The target was ribonuclease H from Legionella pneumophila: MKVEIYTDGACKGNPGPGGWGVLLRYNGREKTLHGGEAQTTNNRMELMAAIKGLEALKRPCEVDLYTDSQYLQQGMKEWIKTWKRNGWRNSKKELVKNAELWKSLDNLASIHNIHWHWVKGHSGHLENDLVDALANLGIEELS

The starting binder was an antibody Fv, numbered sequentially along each chain: VH: QVQLQESGPGLVKPSETLSLTCTVSGFSMSGAFWHWVRQAPGKGLEWLGVIDYGGDTEYNTPFTSRLTISVDTSKNQFSLKLSSVTAADTAVYYCARSRAFYYDHWGQGTLVTVSS VL: EIVLTQSPDFQSVTPKEKVTITCRASQSINILLHWYQQKPDQSPKLLIKHAKTLASGIPSRFSGSGSGTDFTLTINSLEAEDAATYYCQQNDDGVTTFGQGTKLEIK

Backbone model:
Amino acid sequence: MKVEIYTDGACKGNPGPGGWGVLLRYNGREKTLHGGEAQTTNNRMELMAAIKGLEALKRPCEVDLYTDSQYLQQGMKEWIKTWKRNGWRNSKKELVKNAELWKSLDNLASIHNIHWHWVKGHSGHLENDLVDALANLGIEELS
Amino acid sequence: QVQLQESGPGLVKPSETLSLTCTVSGFSMSGAFWHWVRQAPGKGLEWLGVIDYGGDTEYNTPFTSRLTISVDTSKNQFSLKLSSVTAADTAVYYCARSRAFYYDHWGQGTLVTVSS
Amino acid sequence: EIVLTQSPDFQSVTPKEKVTITCRASQSINILLHWYQQKPDQSPKLLIKHAKTLASGIPSRFSGSGSGTDFTLTINSLEAEDAATYYCQQNDDGVTTFGQGTKLEIK
């Protein structure tokens, strides 16, 4: 099963109210998801969007996942191998920030075949406009 | 740049089948949804149905017994057949593309008149 | 089926006035509400997507607002070229519905 997932996170302040948005597209259908957290960070919301998109899949899929999050890119490309070997700890022997979300994402990446698309300057694309609007809706619904 | 052009007979006799083709140019049909929408003279927009690149369809409920939408990806075309037409089917017929839940491209529309 | 109800059906307006058109959905559609302008003998033209986002090339006097069930299209300082019929549209699981239309005429 091949699925496209577009994700975005947003936060007003850092920390502050944040939201996440997801567009799923497969087999001629589109589905949206969104949510919010009253006290969060932009990086946490970017991770949450990817996790929520992948969690919505009811079986193992081939996934094209699109994000402009450099934080997610660096974690998946570089940091996660080291973190898995050292028990998810930084150089001070403390759990890395968002360790629980990273563990969740690592588990989802073992279930699905994920092709990551690390997009830069992707504003103005149809899908990115929608997921940005959904992330902001998640924030608006908190009040 | 995506462009859509409707083609087909402008006059159809009652009880016969209305048949239209939309030619898509400037882009592949994959990754989008392909719709037929009509507008009777002086009336609002009425959605008829949609097809995707893989041939999956949805039809507006009143038309499910009379309407067939099909796609020919080798020709970059999708088509409409509406059987057993009456004067009530006289309208301007549009083809349109959607992505992210809205229509970003429309054809120019073609008037089809159902008359003896 | 999700029903979209526009108000008013018709409005006669003077240039430079602020015009407000509403669209009410029979159930929540979040932000998935879009607005189109149609002039006589022309295809519909996208104005606003996803409730609030201005489409490319649309003048800033047009704006959209709302979420859930109640949505508004606003034209700040109406121009003569804005005389047209306006439609809202939604798509739910592949099924499209349109509002019945709002016709604006210039006095």
């Amino acid at each position: 099963m091949k699925v496209e997932i577009y994700t975005d996170g947003a936060c007003k302040g850092n920390p502050g109210p944040g939201g996440w948005g997801v567009l799923l597209r497969y087999n001629g259908r589109e589905k949206t998801l969104h949510g919010g957290e009253a006290q969060t960070t932009n990086n946490r919301m970017e991770l949450m969007a990817a996790i929520k998109g992948l969690e919505a899949l009811k079986r193992p899929c081939e996934v094209d996942l699109y994000t402009d999050s450099q934080y997610l890119q660096q974690g998946m490309k570089e940091w996660i191998k080291t973190w898995k070997r050292n028990g998810w700890r930084n150089s001070k022997k403390e759990l890395v920030k968002n360790a629980e979300l990273w563990k969740s994402l690592d588990n989802l990446a073992s279930i699905h075949n994920i092709h990551w698309h690390w997009v830069k300057g992707h504003s103005g694309h149809l899908e990115n406009d929608l997921v940005d609007a959904l992330a902001n809706l998640g924030i608006e619904e908190l009040s | 740049q995506v462009q859509l052009q409707e083609s087909g007979p402008g006059l159809v006799k009652p009880s016969e089948t209305l048949s239209l083709t939309c030619t898509v140019s400037g882009f592949s049909m994959s990754g989008a949804f392909w719709h037929w929408v009509r507008q009777a003279p002086g009336k609002g927009l009425e959605w008829l149905g949609v097809i995707d690149y893989g041939g999956d369809t949805e039809y507006n409920t009143p038309f499910t017994s009379r309407l067939t939408i099909s796609v020919d990806t080798s020709k970059n075309q999708f088509s409409l057949k509406l059987s057993s037409v009456t004067a009530a089917d006289t309208a301007v017929y549009y083809c349109a593309r959607s992505r992210a839940f809205y229509y970003d491209h429309w054809g120019q529309g073609t008037l089809v008149t159902v008359s003896s | 089926e999700i029903v979209l109800t526009q108000s008013p059906d018709f409005q006669s307006v003077t240039p430079k006035e602020k015009v407000t058109i509403t669209c009410r959905a029979s159930q929540s559609i979040n932000i998935l509400l879009h607005w189109y302008q149609q002039k006589p003998d022309q295809s519909p033209k996208l104005l606003i997507k996803h409730a609030k986002t201005l489409a490319s090339g649309i003048p800033s006097r047009f704006s959209g607002s709302g979420s859930g069930t109640d949505f508004t299209l606003t034209i700040n300082s109406l121009e003569a070229e804005d005389a047209a019929t306006y439609y809202c549209q939604q798509n739910d699981d592949g099924v499209t519905t349109f509002g019945q239309g709002t016709k604006l005429e210039i006095k």

The site joined a strand–loop–strand segment, from target Leu23 to His34, with a helical face where target Leu126, Leu130, Leu134 and Leu137 lay among acidic residues. All structures and binding effects here are a model's plausible estimates, and none was measured. Each round altered the best design so far, called the parent.

Round 1 tried VH Asp104Leu in CDR-H3. The starting design had no reliable placement on the target, so the aspartate's contacts were unknown. When the change entered the parent, predicted binding declined. The variant could not be placed either, leaving the loss unexplained.

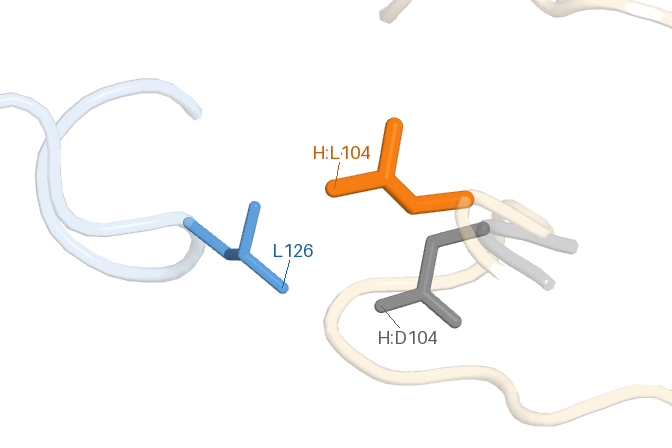
VH Asp104Leu near target Leu126, with the old side chain gray, the new one orange and target residues blue. Only one of the repeated predictions is pictured each time, with dashes for its possible hydrogen bonds; the text counts only contacts that most of the models share.

Round 2 made VH Phe33Asn in CDR-H1, again with no contacts known beforehand. Predicted binding was enhanced, and this variant became the parent. The binder now settled on the site, with VH Asn33 lying against target Gly28 and hydrogen-bonding to its backbone. A small amide probably suited this exposed loop better than a bulky ring.

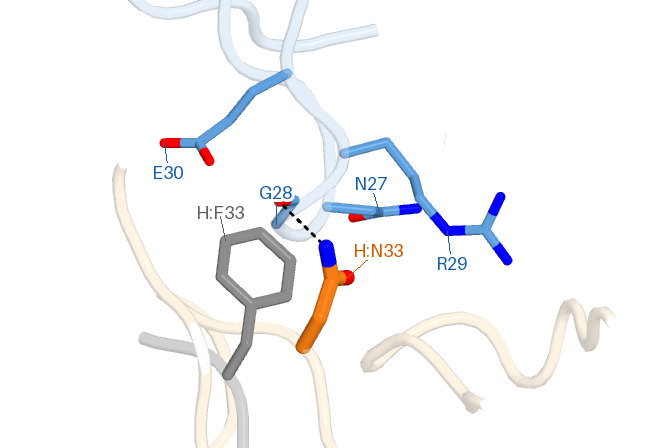
VH Phe33Asn beside target Asn27, Gly28, Arg29 and Glu30.

Round 3 paired VH Asp56Glu in CDR-H2 with VH Arg99Gln in CDR-H3. The aspartate made a backbone hydrogen bond to target Arg29; the arginine formed a salt bridge with target Glu127 but sat near the like charge of target Arg25. On this prediction, the pair would make binding far weaker. No dependable pose remained. Losing the salt bridge was a plausible cause, though neither change was tested alone.

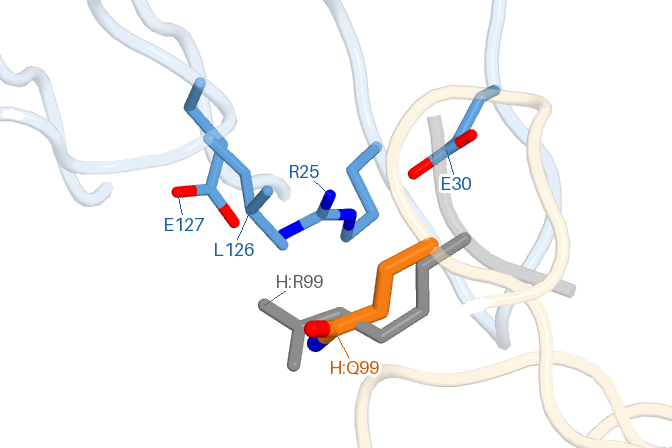
VH Arg99Gln with target Arg25, Glu30, Leu126 and Glu127.

Round 4 combined VH Gly31Gln in CDR-H1 with VH Tyr102Met in CDR-H3. The glycine grazed target Arg25 and Gly28, and the tyrosine rested on target Leu126. Computed affinity stayed about level, and the parent was kept. The glutamine made only glancing contacts, while the methionine still covered the leucine. Elsewhere, VL Lys49 met target Asp129, perhaps offsetting lost contacts of VH Asp52 with target Asn27 and VH Phe101 with target Leu23.

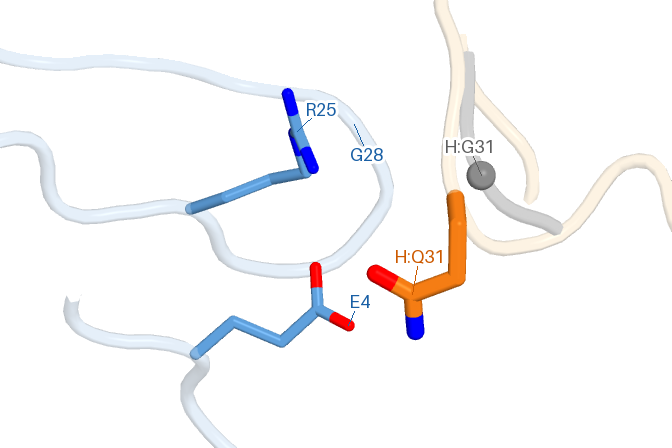
VH Gly31Gln with target Glu4, Arg25 and Gly28.

Round 5 tried VH Ala100Val in CDR-H3, where the alanine made a backbone hydrogen bond to target Glu30. In this binder, the change was predicted to be neutral. Valine kept the bond and leaned on target Leu126, Glu127 and Leu130, but the added contact brought no evident benefit.

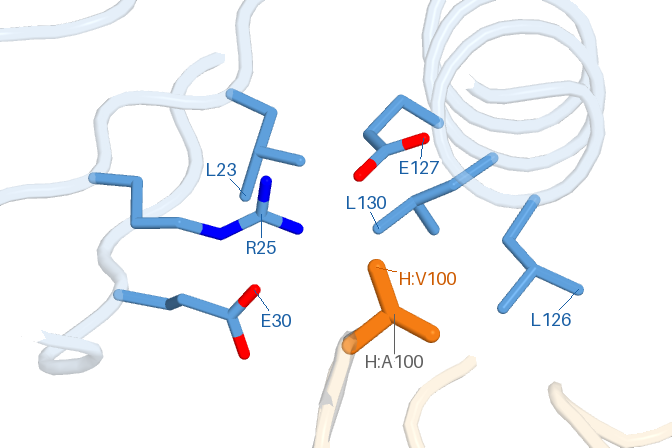
VH Ala100Val among target Glu30, Leu126, Glu127 and Leu130.

Round 6 joined VH Phe101Gly in CDR-H3 to VL Asn30Ala in CDR-L1. The phenylalanine lay across target Leu23, Glu30, Lys31, Thr32 and Leu130, with a backbone hydrogen bond to that glutamate; the asparagine touched target Leu137. With both changes introduced, modelled binding fell sharply. The binder could no longer be placed reliably, and either truncation might have been responsible.

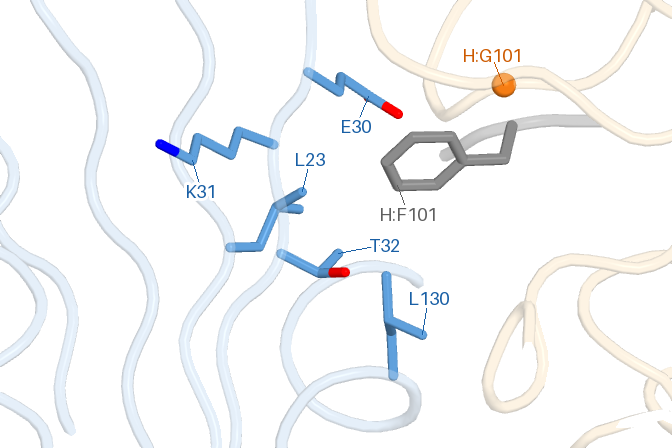
VH Phe101Gly with target Leu23, Glu30, Lys31, Thr32 and Leu130.

Round 7 made VH Phe101Gly alone, removing the same ring from between the target's strands and helix. Predicted binding was greatly diminished, and the pose was again uncertain. This change therefore sufficed for a large loss, probably because glycine left a gap and loosened the loop.

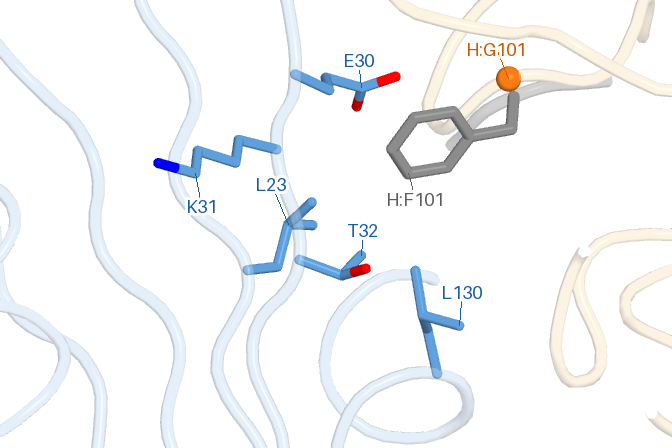
VH Phe101Gly, overlaid on the parent's pose, with target Leu23, Glu30, Lys31, Thr32 and Leu130.

Round 8 tried VH Thr57Trp in CDR-H2, where the threonine just brushed target Arg29. By this prediction, binding would be little different, so the parent stood. The tryptophan also only skimmed that arginine, suggesting a peripheral position. VL Asp93 gained a salt bridge to the same residue without apparent advantage.

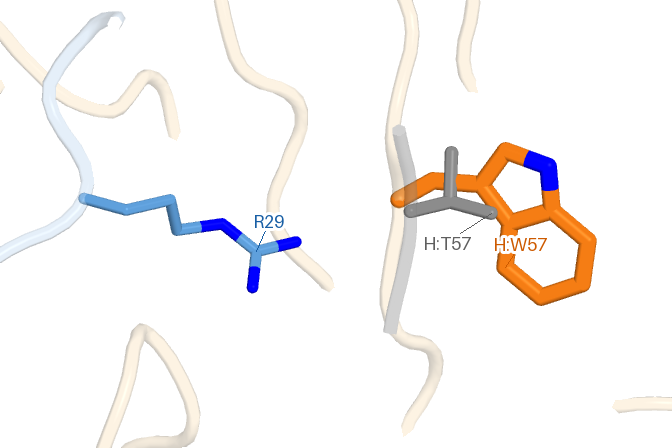
VH Thr57Trp beside target Arg29.

Round 9 combined VH Glu58Leu in CDR-H2 with VH Phe101Met. The glutamate scarcely reached target Arg29, while the phenylalanine still spanned strands and helix. Predicted affinity improved greatly over the parent, and both changes were carried forward. The leucine pressed against target Arg29, and the methionine kept only the packing and backbone bond at target Glu30. VH Asp52 traded its salt bridge with target Arg29 for contact with target Gly28, including a hydrogen bond to its backbone, and VH Asp56 met target Asn27. A better fit around the target loop may explain the gain, but neither change could be credited separately.

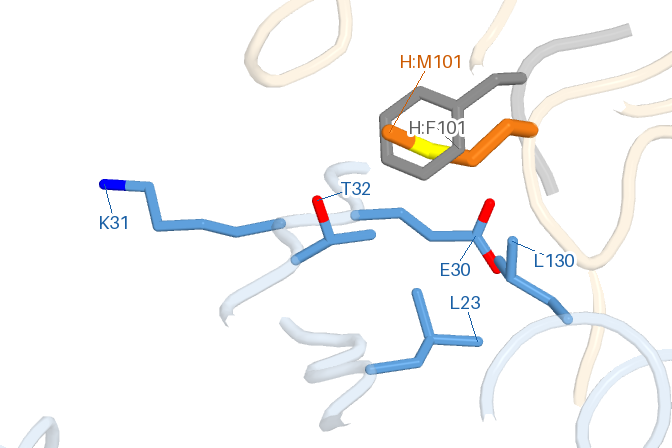
VH Phe101Met with target Leu23, Glu30, Lys31, Thr32 and Leu130.

Round 10 made VH Gly31Ala, where the glycine now formed a backbone hydrogen bond to target Arg25. The change was neutral for computed binding and was not kept. The bond persisted, presumably because it needed no particular side chain.

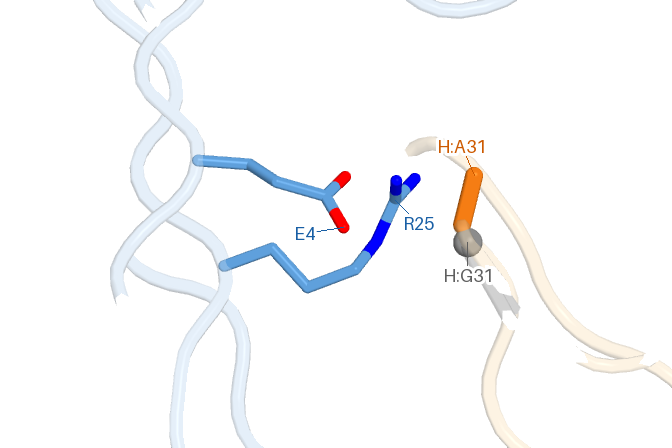
VH Gly31Ala near target Glu4 and Arg25.

Round 11 tried VH Ser98Leu in CDR-H3, replacing a serine with no consistent target contact. Once it was introduced, predicted binding improved, giving a new parent. The leucine reached target Glu30, probably filling space along the nonpolar stem of that side chain.

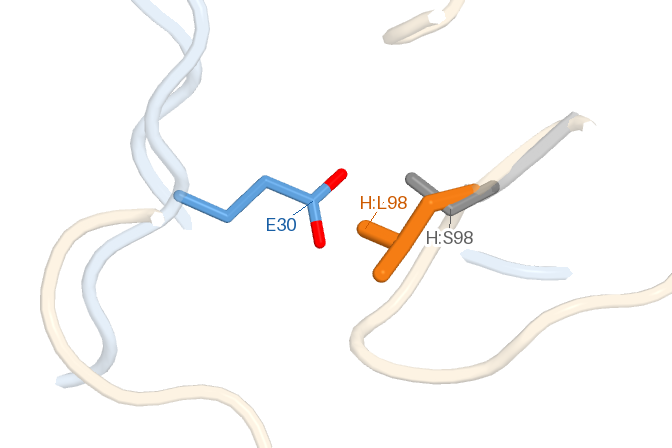
VH Ser98Leu beside target Glu30.

Round 12 made VH Gly31Tyr, at the glycine still bonded to target Arg25. Modelled binding was preserved, and the parent stayed. The backbone bond survived and the ring added no steady contact. As with glutamine and alanine, the side chain seemed to matter little.

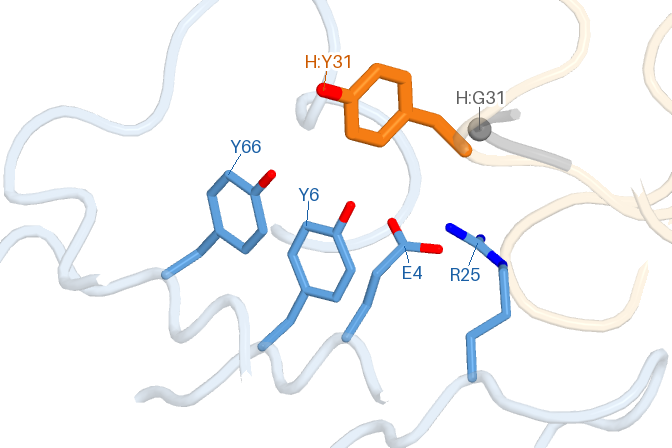
VH Gly31Tyr with target Glu4, Tyr6, Arg25 and Tyr66.

Round 13 tried VL Leu32Gln in CDR-L1, where the leucine sat against target Thr32. The prediction was for weaker binding. Glutamine only grazed target Thr32, Leu130 and Leu134, and VL Lys52 lost its salt bridge to target Glu140. A polar amide was probably a poor match for this largely hydrophobic patch.

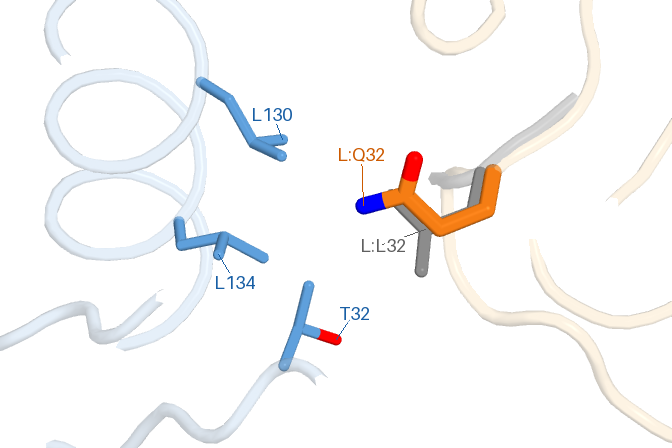
VL Leu32Gln with target Thr32, Leu130 and Leu134.

Round 14 made VH Asp56Ser, at an aspartate resting on target Asn27. Expected affinity was retained, and the parent was unchanged. Serine held the same contact, which suggested that the charge was dispensable.

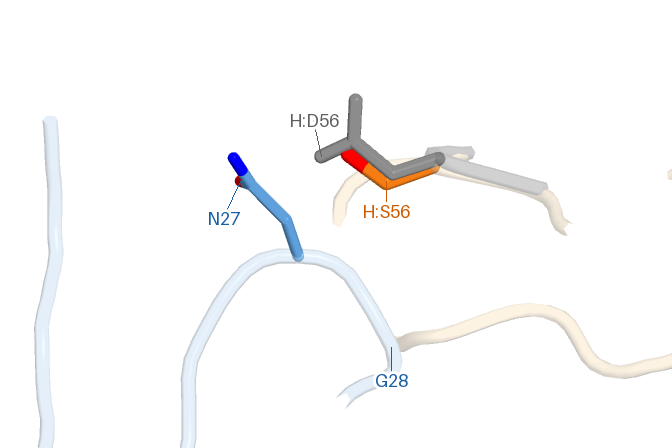
VH Asp56Ser near target Asn27 and Gly28.

Round 15 tried VH Val50Gln in CDR-H2, where the valine lightly touched target Gly28. In this binder, it was a large setback for predicted binding. The glutamine hydrogen-bonded to that glycine's backbone, but VH Asp52 lost its bond and packing with target Asn27, and VH Leu98 came off target Glu30. The longer side chain seemed to gain its bond by disturbing its neighbors.

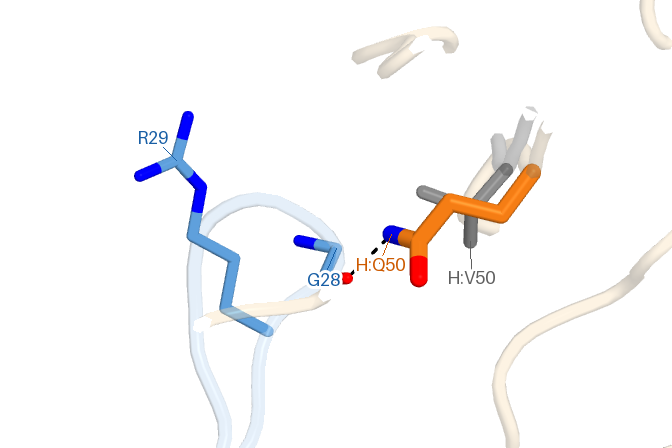
VH Val50Gln beside target Gly28 and Arg29.

Round 16 made VH Asp52Asn in CDR-H2. The aspartate lay against target Asn27 and Gly28 and hydrogen-bonded to both backbones. When the change was introduced, computed binding held steady, and the parent remained. Asparagine kept only the packing on target Gly28; the contacts did not explain why losing the bonds cost so little.

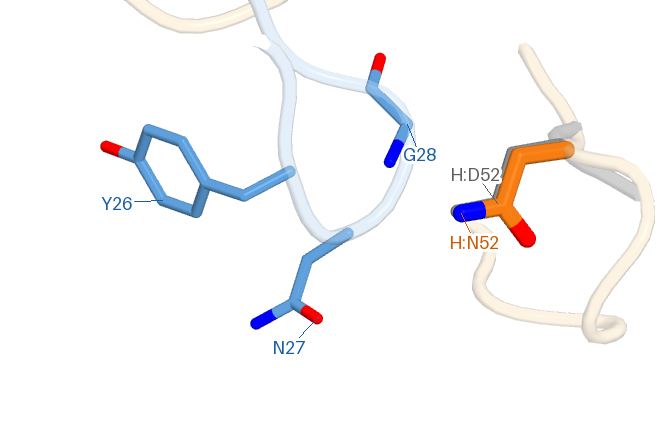
VH Asp52Asn with target Tyr26, Asn27 and Gly28.

The best design was the round 11 variant, predicted to bind far better than the start and carrying VH Phe33Asn, Glu58Leu, Ser98Leu and Phe101Met: VH: QVQLQESGPGLVKPSETLSLTCTVSGFSMSGANWHWVRQAPGKGLEWLGVIDYGGDTLYNTPFTSRLTISVDTSKNQFSLKLSSVTAADTAVYYCARLRAMYYDHWGQGTLVTVSS VL: EIVLTQSPDFQSVTPKEKVTITCRASQSINILLHWYQQKPDQSPKLLIKHAKTLASGIPSRFSGSGSGTDFTLTINSLEAEDAATYYCQQNDDGVTTFGQGTKLEIK

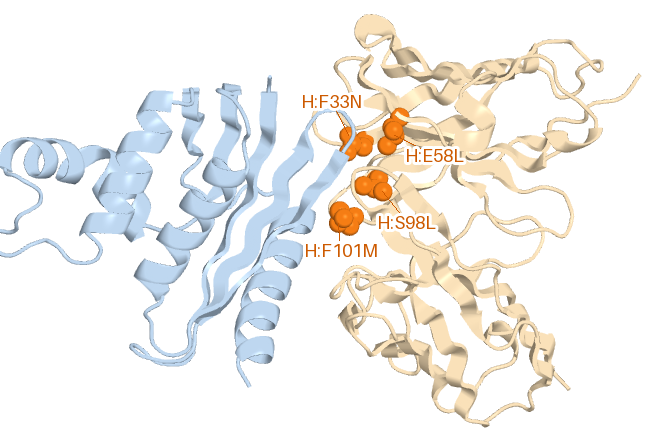
The final complex, with the target pale blue, the binder pale orange and side chains that differ from the start as orange spheres.

The predictions favored a binder that held both the target's loop and its helix. At the loop, they preferred a small hydrogen-bonding residue at VH 33 and a compact one at VH 50, with VH Asp52 alongside and VL Asp93 paired with target Arg29. CDR-H3 bridged the two surfaces: leucine at VH 98 and a substantial hydrophobic side chain at VH 101 met target Glu30, while VH Arg99 paired with target Glu127. Methionine at VH 101 was favored together with leucine at VH 58, although that leucine was not among the final contacts. Hydrophobic VL Ile31 and Leu32 covered the helix and adjoining strand, and VL Lys49 and Lys52 matched target Asp129 and Glu140.

The predictions argued against glycine at VH 101, glutamine at VH 50 or VL 32, the pairing of VH Asp56Glu with Arg99Gln and, in the starting design at least, leucine at VH 104. Extra bulk at VH 31, 57 or 100 was tolerated but offered no predicted gain.